Design review of a minibinder against a bacterial toxin

A glutamate lying against a pair of binder phenylalanines is the most distinctive residue of this site on the target, a bacterial toxin. Around it, other acidic side chains mix with nonpolar ones on a largely helical surface. The binder has 80 residues and meets this surface with two helices. All structures and outcomes here are computed, not measured in an experiment.

Target sequence: MQKKCYFEFNQDKNIALLKEREISFEQVIALIEQDYVLNIQDHPNQGKYPNQKIYVVEIDGYCYLVSCVINEDKVFLKTIIPSRKATKEYIKAKGKKL

Starting binder: VPSDANRLPFTPEFEEILRANLEIFIRKFRRVRGDRAKARRLLARHEGSFDFFDRRYPVKGKAVFARFEAAVRRYRRELQ

Backbone model:
């Protein structure tokens, strides 16, 4: 059982995410480490992306999909994408208060 | 706590990330300052990021990190 993960990511992508969405990989890592993740999914295309997972997180009333590649105890964060569908599923349809 | 030898390096690129995080924190706090519950949630999130930076990078003694801590203290007092 792995208790410790090492997170990695591309800093140029991180800077772009900060500019575009005002969200950083470090903020997402903090949410993951604090167990504030709404769900963890396998990537829907396992044929093309067999080792990819998606963390579903909520930030400021909206859900984001955090795609990553997992190799042993290393987690490479690829991107953060806003999701209207996940927001409807996890925030609006269930009436969750955050 | 492990020794400093196990920390990630403090690079110019990382300093840019810290500075951007600080500017975003300040801007977002100003937007929610009239909503105490939202302001407290925002503060808690950025305190989590601050703790992550302190754990993984040699940020002590860096001016941008001290400014981040000062902003956290200022806003925590404002919400008391």
């Amino acid at each position: 059982m792995q208790k410790k993960c090492y997170f990695e990511f591309n800093q140029d992508k991180n800077i772009a995410l900060l500019k575009e969405r005002e969200i950083s990989f470090e903020q997402v890592i903090a949410l993951i480490e604090q167990d504030y993740v709404l769900n963890i999914q396998d990537h829907p295309n396992q044929g093309k992306y067999p080792n990819q997972k998606i963390y579903v997180v909520e930030i400021d009333g909206y859900c984001y999909l955090v795609s990553c590649v997992i190799n042993e105890d290393k987690v490479f964060l690829k991107t953060i994408i806003p999701s209207r569908k996940a927001t409807k599923e996890y925030i609006k349809a269930k009436g969750k208060k955050l | 706590v492990p020794s400093d030898a196990n920390r990630l390096p403090f690079t110019p690129e990382f300093e840019e990330i810290l500075r951007a995080n600080l500017e975003i924190f300040i801007r977002k706090f100003r937007r929610v300052r009239g909503d105490r519950a939202k302001a407290r949630r925002l503060l808690a999130r950025h305190e989590g990021s601050f703790d992550f930076f302190d754990r993984r990078y040699p940020v002590k003694g860096k001016a941008v990190f001290a400014r981040f801590e000062a902003a956290v203290r200022r806003y925590r007092r404002e919400l008391q």

That glutamate is target E26, covered by binder F52 and F53. Binder R27 forms a salt bridge with target E22, binder K28 and R45 with target D60, and binder R55 with target E33. Each round edits the current lead, initially this starting binder, and is judged against it.

Round 1 changes I to A at position 17, where the isoleucine, in the binder's first helix, rests against target N14, I15 and L18. Predicted affinity is about the same, and the edit is not kept. Alanine only grazes those residues, suggesting that isoleucine's bulk brings little net benefit.

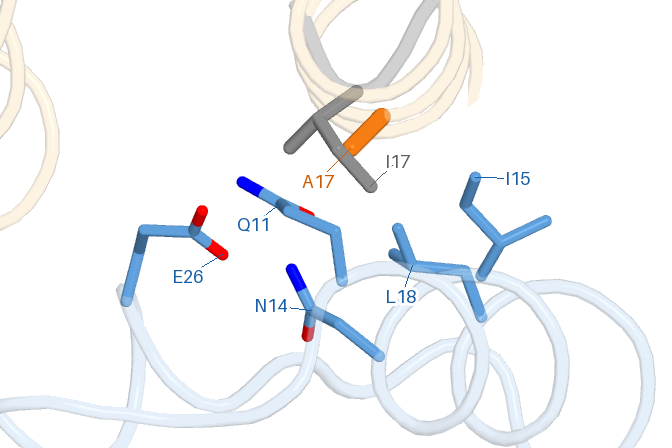
I to A at position 17, with the old side chain gray, the new one orange, and target Q11, N14, I15, L18 and E26 blue. Dashes in these pictures mark polar contacts in a single prediction; only those that persist from model to model count as bonds in the text.

Round 2 replaces the same isoleucine with a polar residue, I to S at position 17. The prediction is again level, so the current lead stands. Serine makes only glancing contacts, further evidence that close packing here is dispensable.

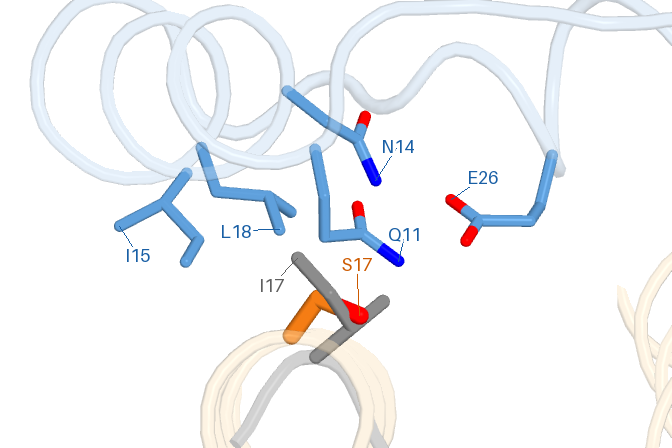
I to S at position 17, with target N14, I15 and L18.

Round 3 changes A to L at position 20, where the first-helix alanine just reaches target L18. Predicted binding is far stronger, and this becomes the current lead. Leucine lies against target L18 and K19, while binder R45 and H46 gain contacts with target Q27. The longer side chain probably buries nonpolar surface, including the lysine's hydrocarbon stem, that alanine leaves uncovered.

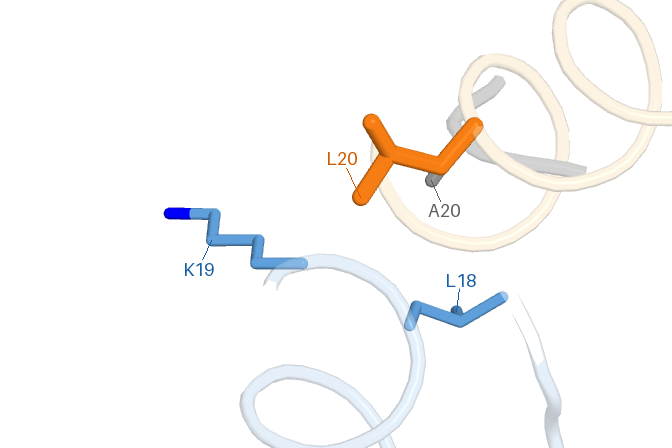
A to L at position 20, with target L18 and K19.

Round 4 returns to I to A at position 17, where isoleucine now contacts target I15 and L18. Predicted affinity increases, and the edit is carried forward. Alanine touches the target lightly, but binder E16 gains contact with target I15, and binder I24 with target L18. Binder S49 also hydrogen-bonds to the backbone of target E26. With L20 present, a smaller neighbor may let the helix settle more favorably.

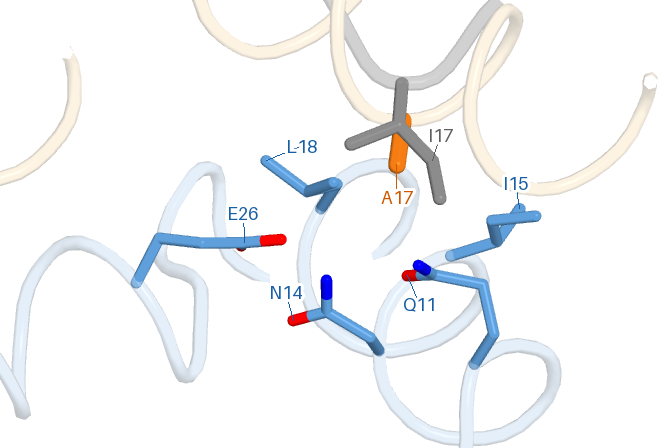
I to A at position 17, beside target N14, I15 and L18.

Round 5 changes L to V at position 8, a binder loop residue with no persistent target contact. The variant comes out far behind in the prediction and is dropped. Valine makes no lasting contact either. Among other shifts, binder A44 and R45 lose hydrogen bonds to target Q34 and Q27, respectively. Local contacts do not explain the loss, which may reflect a change in the binder's fold or seating.

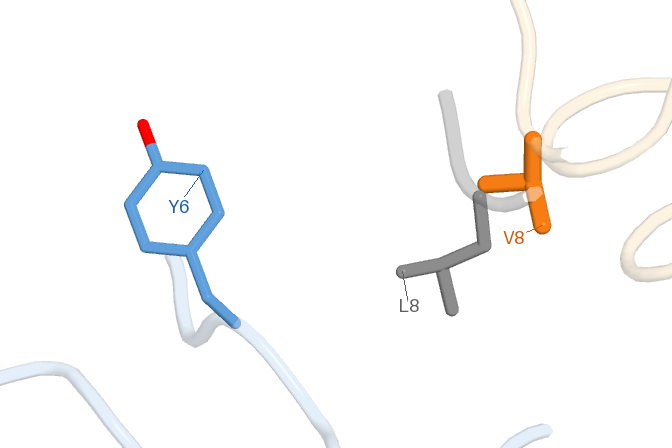
L to V at position 8, with target Y6.

Round 6 combines S to V at position 49 and R to Q at position 56, both in the second helix. The serine hydrogen-bonds to the backbone of target E26 and Q27, while the arginine leans on target Y6 and bonds to the backbone of target F7. Predicted binding holds steady, and neither edit is kept. Valine sits against target E26 and Q27, while glutamine only brushes F7. The edits could be neutral or could cancel.

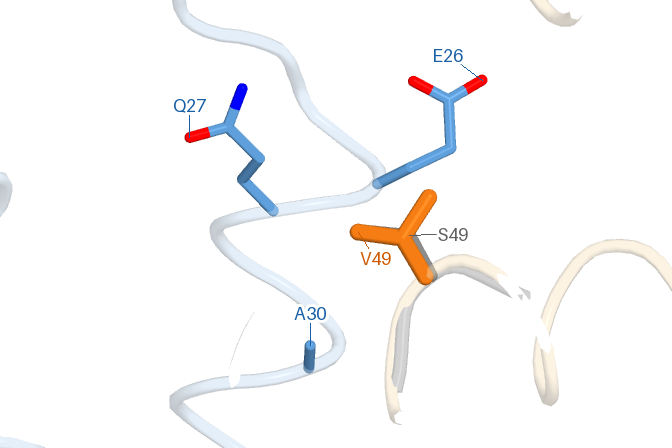
S to V at position 49, with target E26, Q27 and A30.

Round 7 pairs F to D at position 14 with S to V at position 49. The first-helix phenylalanine skims target Q11, and the serine holds the backbone bonds just described. The pair comes out ahead in the prediction and joins the current lead. Aspartate hydrogen-bonds to target Q11, and valine again contacts target E26 and Q27. A polar partner plausibly suits glutamine's amide, but neither edit is tested alone, so the gain belongs to the pair.

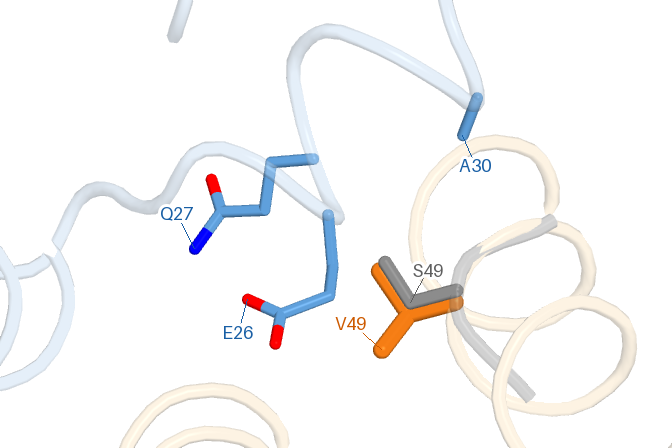
S to V at position 49, beside target E26, Q27 and A30.

Round 8 changes K to F at position 28, in the first helix. The lysine bonds to the backbone of target E22 and forms a salt bridge with target D60. Predicted affinity hardly moves, and lysine stays. The ring lies against both target residues, so packing may compensate for the lost polar bonds.

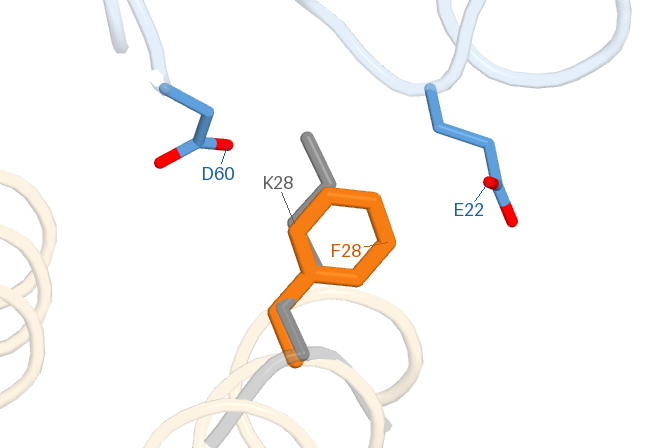
K to F at position 28, with target E22 and D60.

Round 9 changes N to S at position 21, where the first-helix asparagine hydrogen-bonds to target S24 and E26. The variant is expected to bind about equally well and is set aside. Serine loses those bonds and only grazes target L18, so they may be worth little more than bonds to water.

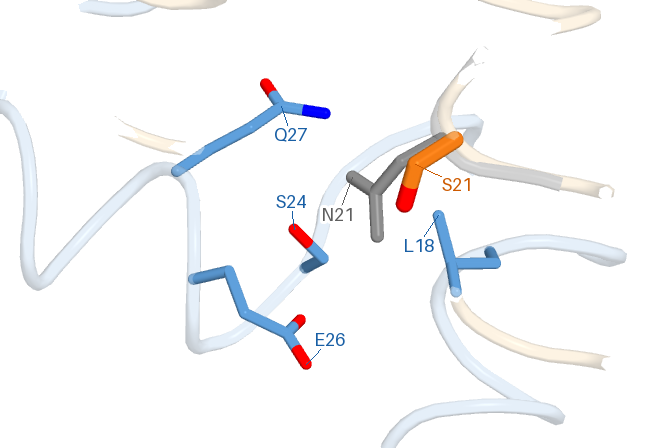
N to S at position 21, with target L18, S24, E26 and Q27.

Round 10 changes E to R at position 13, a first-helix residue in faint contact with target Q11, D12 and I15. Predicted binding is similar, leaving the current lead in place. Arginine pairs with target D12 and rests on I15. The salt bridge may be too exposed to solvent to add much.

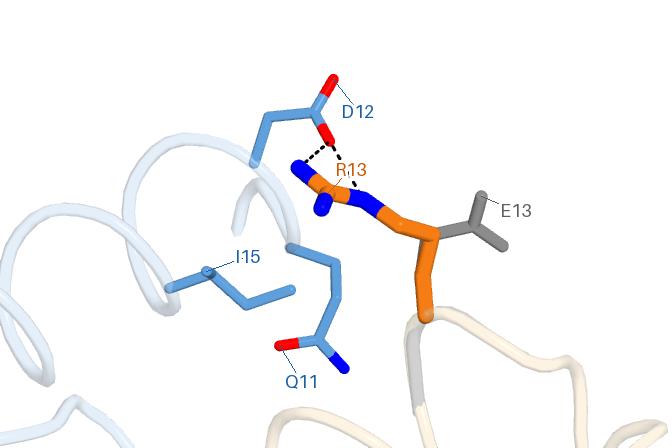
E to R at position 13, with target Q11, D12 and I15.

Round 11 tries N to D at position 21, putting a negative charge on the partner of target S24 and E26. The prediction is essentially unchanged, and asparagine remains. Aspartate hydrogen-bonds to target Q27 instead, which suggests an adaptable position.

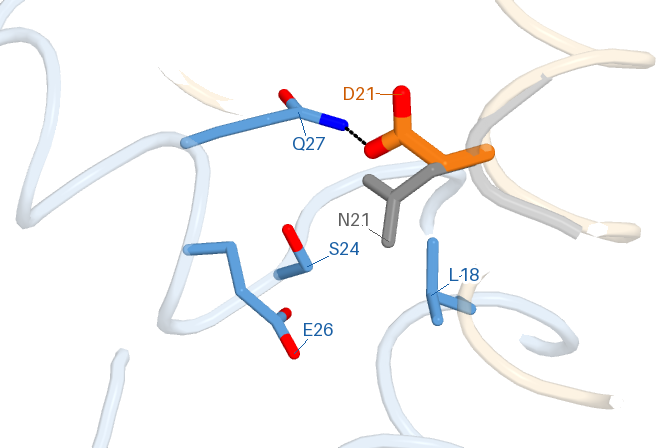
N to D at position 21, with target S24, E26 and Q27.

Round 12 combines L to I at position 8 and N to L at position 21. The loop leucine now brushes target Y6, and the asparagine bonds to target S24 and E26. Predicted affinity stays level, and neither edit advances. Isoleucine has no lasting target contact, while the new leucine meets target L18, E26 and Q27. That packing may offset the lost hydrogen bonds, though the paired edit clouds the reading.

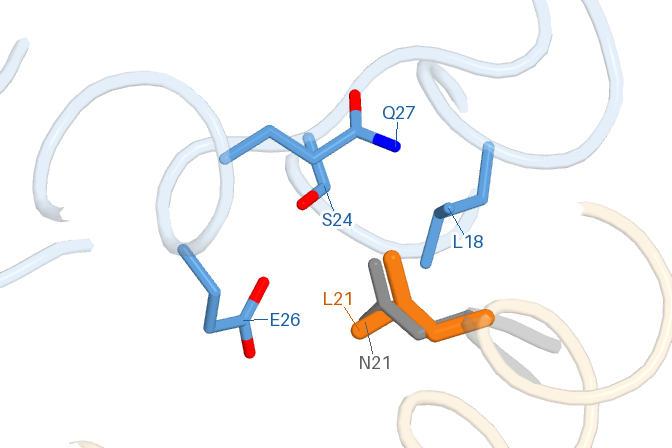
N to L at position 21, with target L18, E26 and Q27.

Round 13 changes A to G at position 17, removing a methyl group that skims target Q11, N14, I15, L18 and E26. No clear change in binding is predicted, so alanine stays. Glycine keeps faint contact with target I15 and L18, and binder L20 now reaches target I15, perhaps making up the difference.

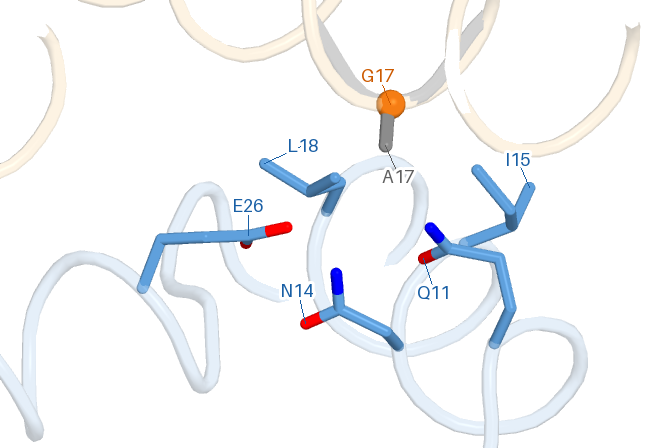
A to G at position 17, with target N14, I15 and L18.

Round 14 combines L to W at position 8 and A to W at position 17, replacing light contacts with target Y6 and the surface around target I15, respectively. Predicted binding is weaker, and both edits are dropped. Binder W8 finds no stable target partner. Binder W17 spreads across target N14, I15, L18, S24 and E26, hydrogen-bonding to the last, but binder D14, E16 and L20 lose contacts. The large ring may prop the helix away, although the loop edit could also be responsible.

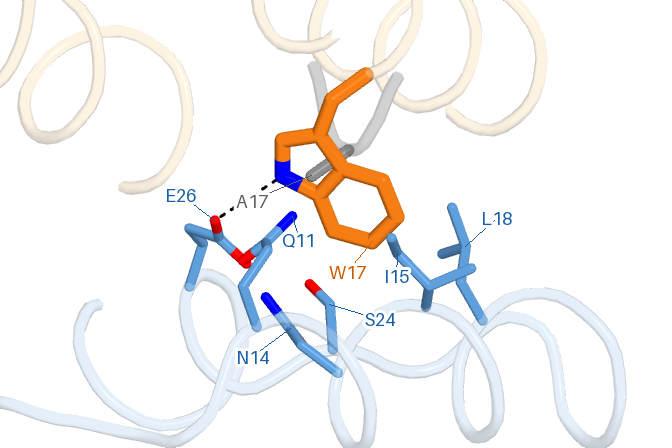
A to W at position 17, with target N14, I15, L18, S24 and E26.

Round 15 changes K to Y at position 62, a binder loop residue without sustained target contact. The two designs roughly tie in the prediction, and lysine is retained. Tyrosine also stays clear of the target, which likely explains the result.

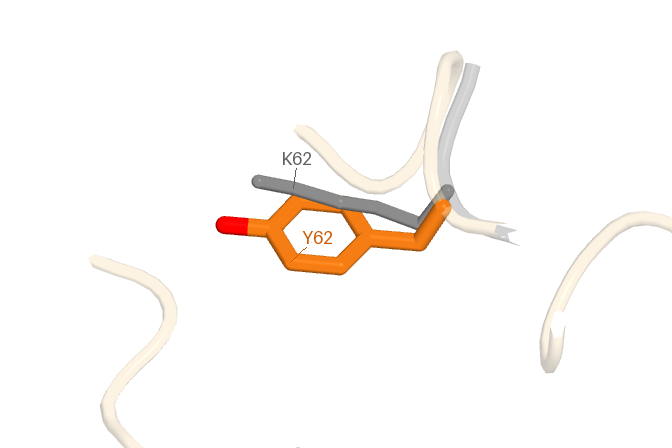
K to Y at position 62, with no target residue near enough to draw.

Round 16 combines E to K at position 13 and H to M at position 46. The glutamate lightly touches target Q11, D12 and I15, and the second-helix histidine just reaches target Q27. Expected affinity is about the same, and the current lead holds. Lysine bridges to target D12 and contacts I15, while methionine has no regular target contact. As with arginine, pairing with D12 brings no evident gain.

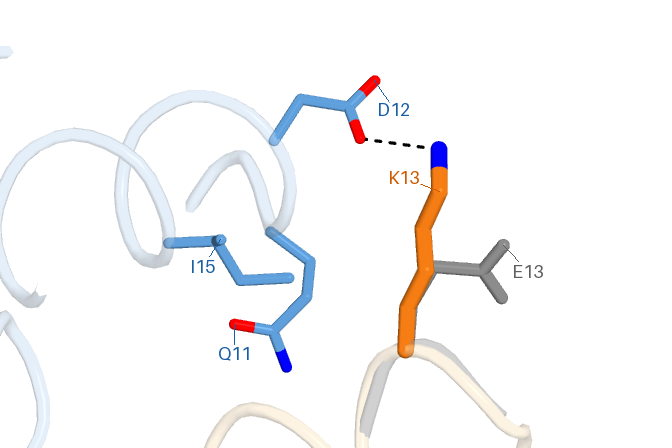
E to K at position 13, with target Q11, D12 and I15.

Round 17 combines E to D at position 16 and R to Q at position 41. The first-helix glutamate rests on target I15 and pairs with target K19, while the second-helix arginine grazes target E58. Predicted binding changes little, and the edits are not adopted. The shorter aspartate loses the salt bridge and glutamine loses touch with the target, suggesting that these contacts are secondary.

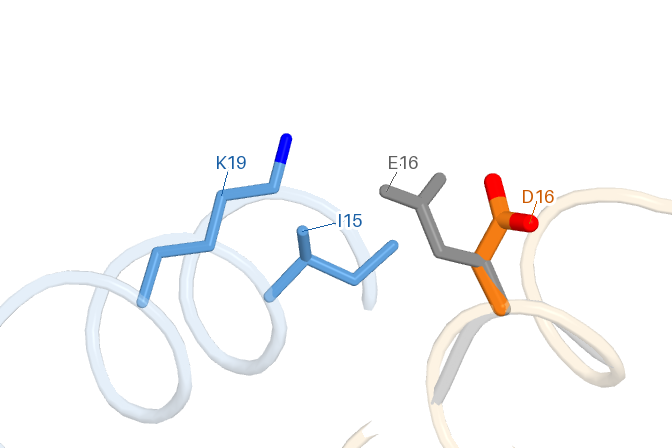
E to D at position 16, with target I15 and K19.

The best design overall comes from round 7 and is expected to be a far stronger binder than the start. It carries F to D at position 14, I to A at position 17, A to L at position 20 and S to V at position 49, and its interface is predicted with confidence.

Final binder: VPSDANRLPFTPEDEEALRLNLEIFIRKFRRVRGDRAKARRLLARHEGVFDFFDRRYPVKGKAVFARFEAAVRRYRRELQ

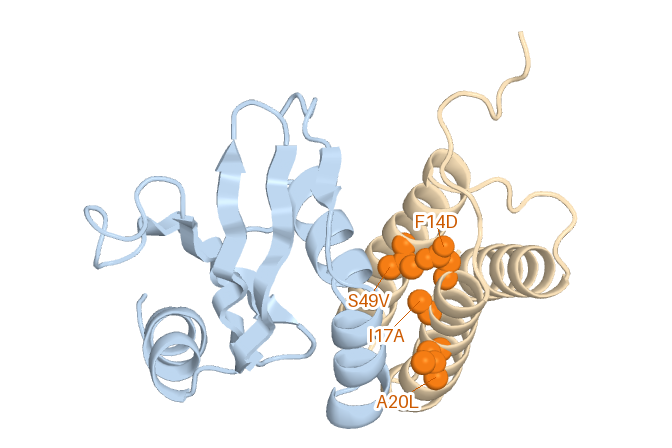
The final complex, with the target pale blue, the binder pale orange and side chains that differ from the start as orange spheres.

For this target, the predictions most clearly favor leucine at binder position 20, covering target L18 and K19, with a small residue at position 17. They also favor binder D14 and V49 as a pair. The modelled interface further rests on aromatic binder F52 and F53 around target E26, and on arginines facing acids: binder R27 and R31 at target E22, binder R45 at target D60, and binder R55 at target E33. No round varies those aromatic or arginine positions.

Binder positions 13, 16, 21 and 28 tolerate the replacements tried, and an extra salt bridge alone does not ensure higher predicted affinity. The predictions argue against valine at position 8, despite that loop residue's scant target contact, and against tryptophans at positions 8 and 17 together.